Mutations in a nanobody against an Omnitrophica FeS-binding protein

The target was an FeS-binding protein from an Omnitrophica bacterium, possibly a single domain of it.

Target sequence: MQEIKIELFIPGEFKDEPIICDMIKNFKVSMKIVEASFSTESGWAYLILSGEDDEINRVFDFLRKKGINVEVREK

Starting nanobody, numbered sequentially rather than by an antibody scheme: QVQLVESGGGLVQPRGSLRLSCAASGFTEDILFVSWYRQAPGKEREMVSTIFMRSGGTNYSDSVKGRFTISRDNAKNTVYLHMNSLKPEDTAVYYCNARIRFGDPWGQGTQVTVSS

Computed backbone of the complex, before any changes:
Amino acid sequence: MQEIKIELFIPGEFKDEPIICDMIKNFKVSMKIVEASFSTESGWAYLILSGEDDEINRVFDFLRKKGINVEVREK
Amino acid sequence: QVQLVESGGGLVQPRGSLRLSCAASGFTEDILFVSWYRQAPGKEREMVSTIFMRSGGTNYSDSVKGRFTISRDNAKNTVYLHMNSLKPEDTAVYYCNARIRFGDPWGQGTQVTVSS
């Protein structure tokens, strides 16, 4: 079980996709929202994601396959 | 407050090149990423390319990969879209959009027309 701080950068081509919901529904992880802002045109979120290493890696693979930019914050 | 102004559009022949500029003013240090969008008559606005300010990473739609390059000049608070190998289907009004934490302002748009 680890906590990792991430930023999601969601350009408008994903506006109709339930990205955040899919992360929680399809993977055994939890998240804390530190800050977030979404419109019909774009989104940004700063999250603390918690789960087992393998599950977190599966979430990253899911996001990367969609072309969503994910940045890990160290501190 | 962030304001964006696009420029550099015009009429160009197929296989030609153009460089669009998106000049930002106001609280530009708040910008997280900048995207270029385009909208052709009768079509929905579509994303073209994005540049992420912190990492410098870039994304491109499949329709423009290999032909367009997004870049930035932080000293001038300007993002560029270098368009090469232009096709008639690239004809559209091009808009820049900036994501800040709580807002995503648009520019006014600049027309690009690729003659057939």

All structures and binding changes described here were computational predictions, and none was measured in the lab.

The first candidate, R99M in CDR3, had a far lower predicted affinity than the starting design. The binder's R99 had hydrogen-bonded to target S37 and S42 and lain against target W44. With methionine, the complex could not be modelled reliably. Methionine keeps a long, flexible chain but has no charge or donor group, so the site probably needed a polar tip. The starting design remained the running best.

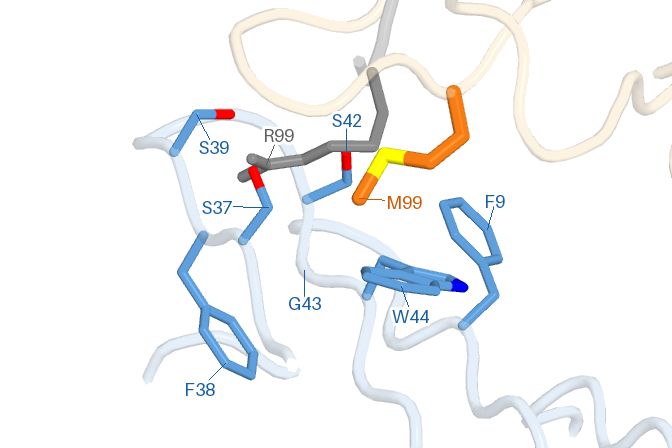
R99M beside target S37, S42 and W44, with the old side chain in gray, the new one in orange and target residues in blue. Dashes in these pictures mark polar contacts in a single prediction; the text goes by what most predictions agree on, which may be fewer bonds.

T50Q/S55D/N59D, all in CDR2, also ranked far lower. The binder's T50 had rested on target P11, S55 had grazed target E71, and N59 had hydrogen-bonded to the backbone of target G67. No dependable binding mode emerged. D55 may have been repelled by target E71, and D59 lacked asparagine's donor group, but the effects could not be separated.

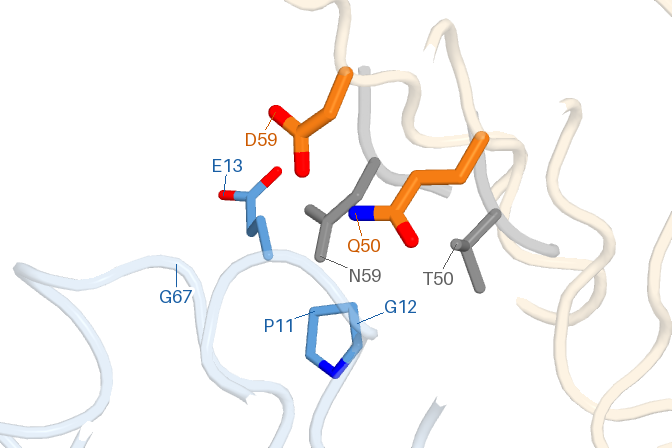
T50Q and N59D with target P11, G12, E13 and G67.

With L32F/F52Y/S55K, the modelled interaction got stronger, and this candidate became the running best. In CDR1, F32 kept the leucine's contacts with target F9 and W44, now ring against ring. In CDR2, Y52 lay on target F9 and N69 as the phenylalanine had, while K55 pressed against target E71, a plausible gain in charge complementarity. The binder's Y37 and N59 lost their hydrogen bonds to the backbone of target E41 and G67, respectively. No single mutation could be credited.

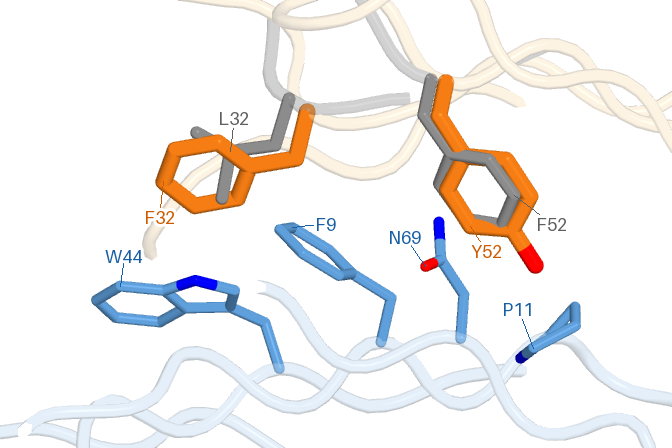
F52Y and L32F with target F9, P11, W44 and N69.

Y52W/G103N was predicted to be very harmful. The binder's Y52 had sat on target F9 and N69, while G103 in CDR3 had only brushed target S37. The variant could not be placed with confidence. Tryptophan may have been too bulky for the site, though replacing a flexible glycine could also have disturbed CDR3.

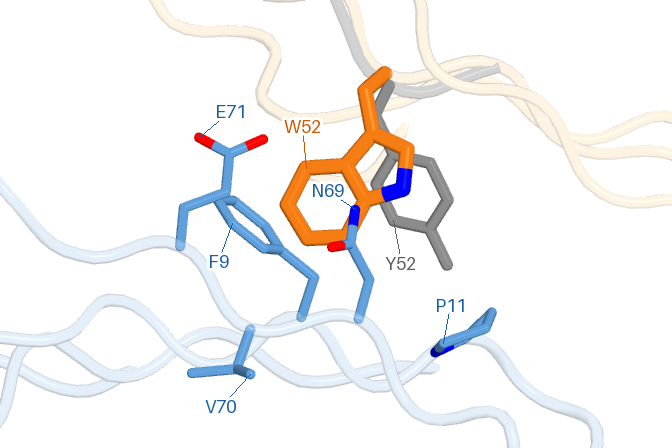
Y52W laid onto the earlier design's pose, with target F9, N69 and E71.

Predicted affinity was far lower for F33L/F102L. The binder's F33 in CDR1 had covered target F9, I10, P11 and S42, and F102 in CDR3 had leaned on target S37. With both rings replaced, the binding geometry was uncertain. Leucine may have fitted one or both sites poorly despite remaining hydrophobic.

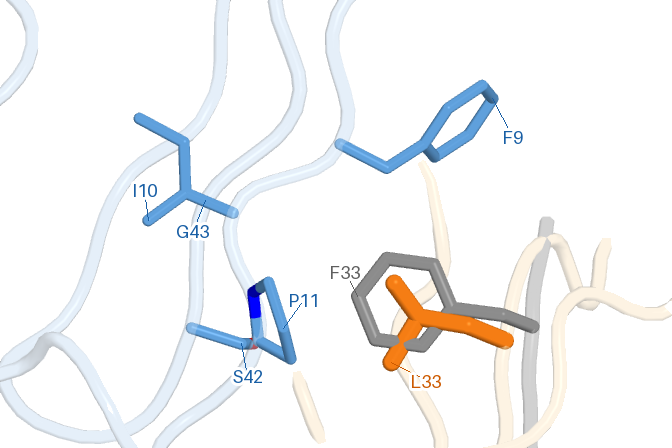
F33L with target F9, I10, P11 and S42.

F33L/Y52R ranked lower than the running best. The binder's L33 made only glancing contact with target F9 and S42, and neighboring F32 lost target F9. R52 stayed against target F9 and N69, adding a hydrogen bond to N69 and a salt bridge to target E71. Those polar gains apparently did not offset the looser CDR1 packing or the loss of the tyrosine ring.

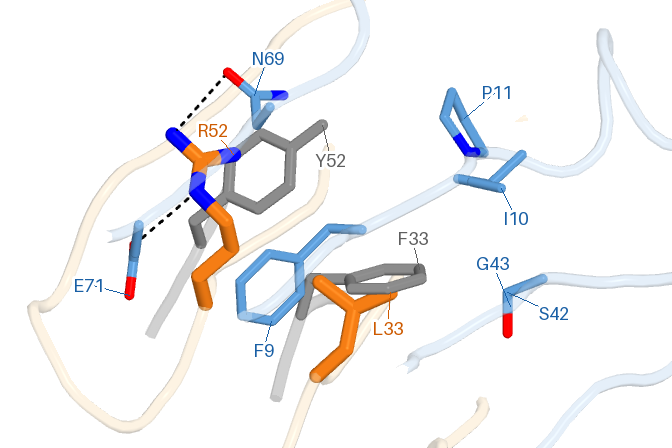
Y52R and F33L with target F9, P11, S42, N69 and E71.

R99K was computed to be favorable and joined the running best. Arginine had hydrogen-bonded to target S37 and to both the side chain and backbone of target S42. Lysine instead bonded to the side chain and backbone of target S37, and lay along target S42, G43 and W44. Nearby, the binder's R101 gained packing with target E35, and its D104 with target E41. The compact ammonium group seemed to suit this spot better than a broad guanidinium, while supplying the donor that methionine lacked.

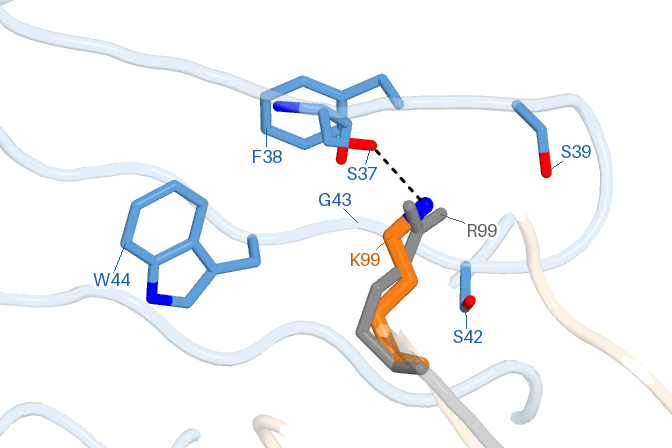
R99K with target S37, S42, G43 and W44.

The modelled interaction got much weaker with Y52W/F102R. The binder's W52 still met target F9 and N69 but lost the tyrosine's contact with target P11. R102 formed a salt bridge with target E35, where the phenylalanine had only skimmed target S37. Elsewhere, the binder's Y37 lost its hydrogen bond to the backbone of target G12. These modest shifts did not explain so large a drop.

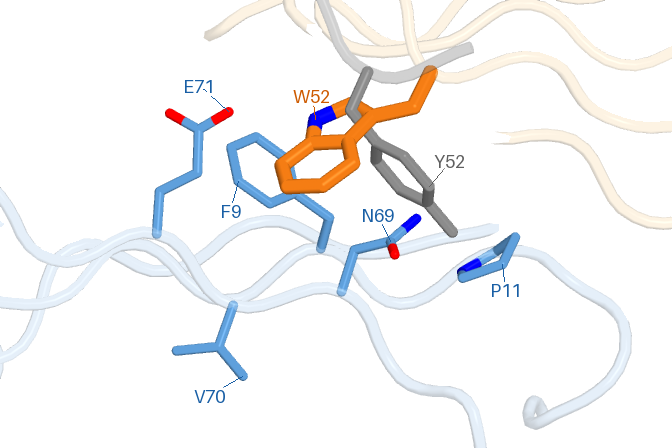
Y52W with target F9, P11, N69 and E71.

F32L/Y52W was computed to be strongly unfavorable and gave no trustworthy complex. The binder's F32 had contacted target F9 and W44, and Y52 had contacted target F9, P11 and N69. Leucine had been tolerated at position 32 in the starting design, whereas tryptophan at 52 had now appeared in three poorly ranked candidates. That made tryptophan the likelier cause, although it was never tested alone.

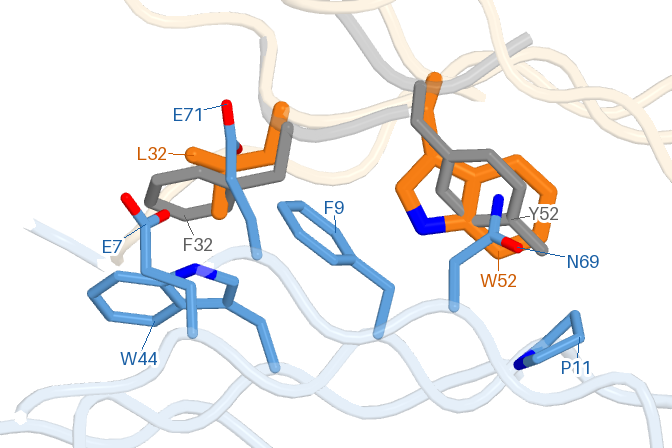
Y52W and F32L with target F9, P11, W44 and N69.

For Y52L/I100N, predicted affinity was lower. The binder's L52 kept target F9 and N69 and exchanged target P11 for E71, while its F33 lost target I10. Position 100 in CDR3 remained at the fringe of target S37 with either residue. Leucine may have been a poorer partner for target F9 than a six-membered ring, but an effect of N100 on the loop could not be excluded.

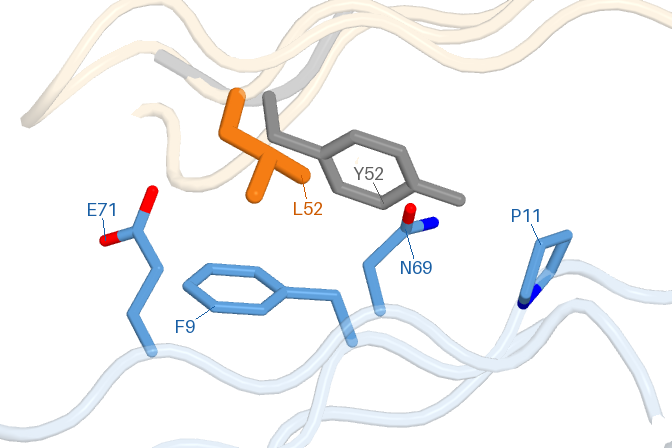
Y52L with target F9, P11, N69 and E71.

F33I/D104E ranked higher and became the running best. The binder's I33 kept target F9, gave up target I10, P11 and S42, and reached target W44. In CDR3, E104 retained the aspartate's hydrogen bond to target S39 but not to S42, and sat close to the like-charged target E41. The binder's T50 gained contact with target F9, and Y52 gained a hydrogen bond to the backbone of target E7, while F32 left target F9 and the framework lost contacts with target G12 and E13. Together, these changes suggested that the nanobody had resettled toward the target's strands. Isoleucine's branched shape may have allowed a fit that leucine had not, but the two mutations shared the credit.

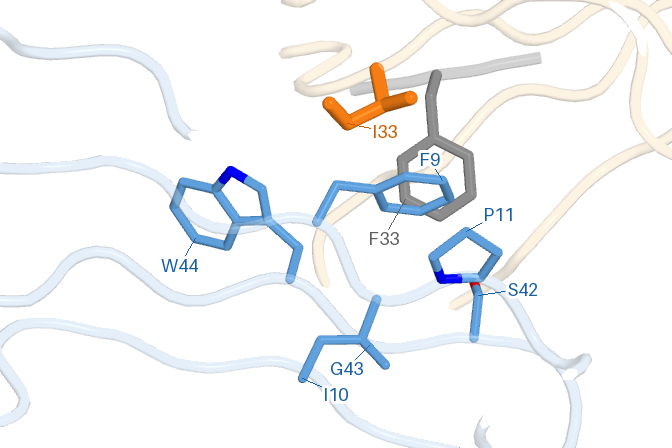
F33I with target F9, P11, S42 and W44.

F32Y/R54P/G56R was predicted to be highly harmful, leaving the binding mode unresolved. The binder's F32 had rested on target W44. In CDR2, R54 had formed a salt bridge with target E7 despite lying near target R73, and the backbone of G56 had hydrogen-bonded to target E71. Proline removed the salt-bridging group, and both CDR2 mutations could have distorted the loop. The effect of the hydroxyl on Y32 remained unknown.

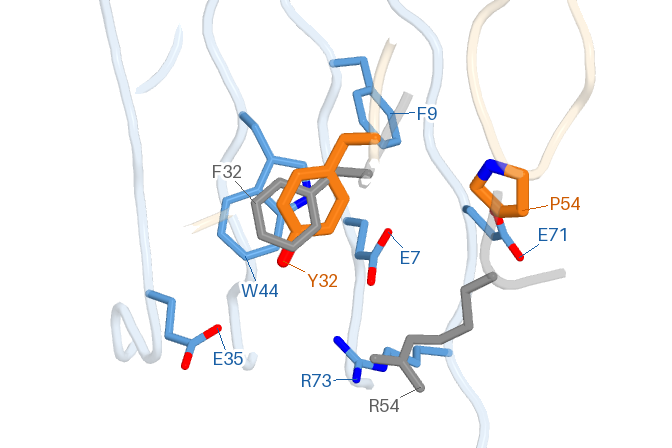
F32Y and R54P with target E7, W44, E71 and R73.

G56K alone made the modelled interaction much weaker, with no reliable placement of the nanobody. The binder's glycine had met target E71 through its backbone, so a positive side chain near that acid was no substitute. Glycine probably allowed a tight turn or close approach that neither lysine nor arginine could reproduce.

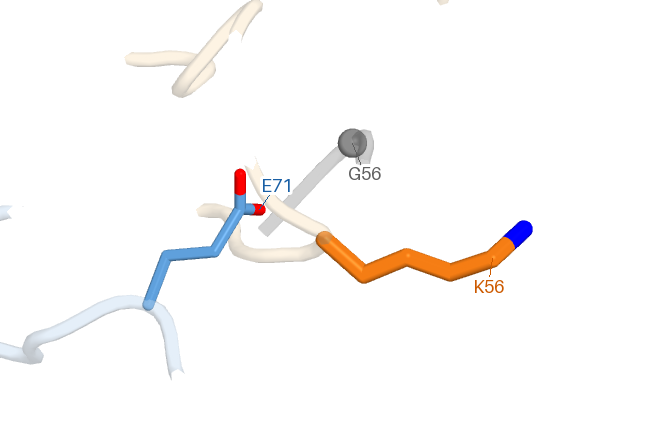
G56K laid onto the earlier design's pose, with target E71.

Predicted affinity fell steeply with the reversion K99R. The binder's lysine had hydrogen-bonded to the side chain and backbone of target S37 and nestled against target F9, G43 and W44. Arginine bonded to target S37, S39 and S42 and kept W44, but lost F9 and G43. This supported the earlier preference for lysine and suggested that a snug fit mattered more here than additional hydrogen-bond partners.

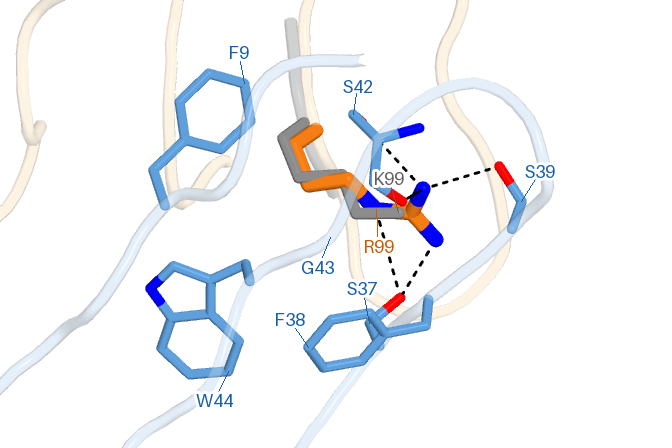
K99R with target F9, S37, S39, S42, G43 and W44.

E104S ranked far lower. The binder's glutamate had hydrogen-bonded to target S39 and lain against target E41, whereas serine made no lasting contact. The binder's R54 also lost its salt bridge to target E7, K55 left target R73, and K99 left target F9. Reaching target S39 appeared to steady the wider interface, outweighing any relief from removing a negative charge beside target E41.

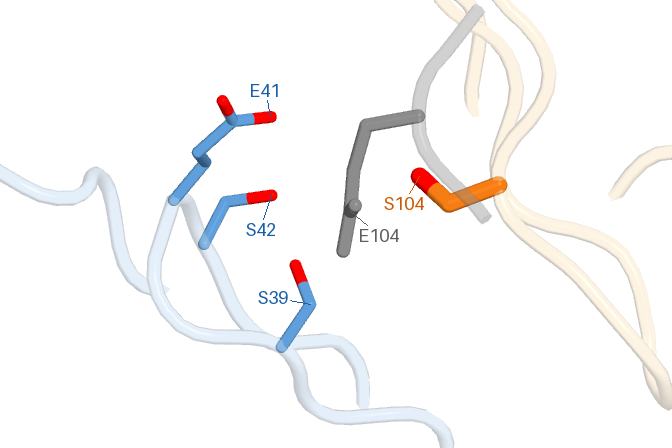
E104S with target S39, E41 and S42.

R101K/E104N was computed to be very unfavorable, and its complex was too uncertain to interpret. The binder's R101 had formed a salt bridge with target E35 and a backbone hydrogen bond with target S37, while E104 had engaged target S39. Lysine kept the charge with less reach, and asparagine was both shorter than glutamate and neutral. Either could have loosened CDR3.

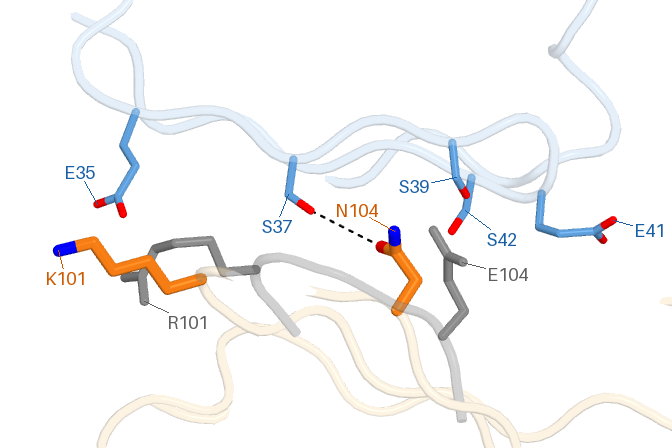
E104N and R101K with target E35, S37, S39 and E41.

The best design overall carried L32F/F33I/F52Y/S55K/R99K/D104E. It ranked far higher than the starting design, and its interface was predicted with confidence.

Final sequence: QVQLVESGGGLVQPRGSLRLSCAASGFTEDIFIVSWYRQAPGKEREMVSTIYMRKGGTNYSDSVKGRFTISRDNAKNTVYLHMNSLKPEDTAVYYCNAKIRFGEPWGQGTQVTVSS

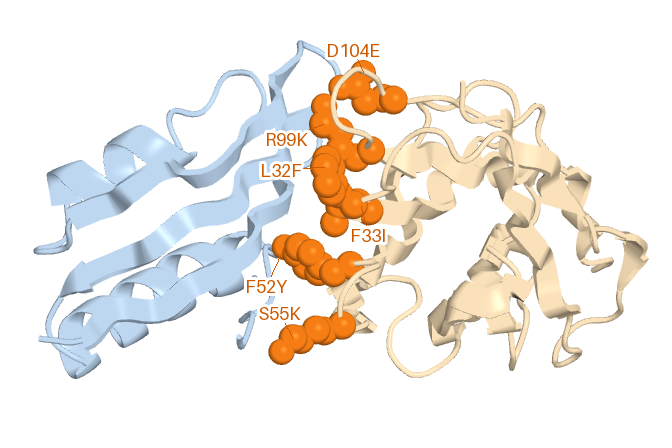
The whole final complex, with the target in pale blue, the binder in pale orange and side chains that differ from the start as orange spheres.

The predictions favored a binder that covered target F9 and W44 with hydrophobic side chains and hydrogen-bonded to the strands on either side. In CDR1, that meant F32 and I33. In CDR2, it meant Y52 lying across target F9 and bonding to the backbone of target E7, F9 and N69, with R54 paired to target E7 and N59 bonded to target N69. The backbone of binder residues 55 to 57 met target E71 and needed glycine at 56. In CDR3, the preferred residues were lysine at 99 for target S37, arginine at 101 for target E35, and an acid at 104 able to reach target S39.

The clearest mutations to avoid, each tested alone, were methionine or a return to arginine at binder position 99, lysine at 56 and serine at 104. Tryptophan, leucine or arginine at 52, leucine at 33 and proline at 54 were also disfavored, though only in combination with other mutations. New salt bridges were not enough to raise predicted affinity in candidates that also lost packing around target F9 and P11.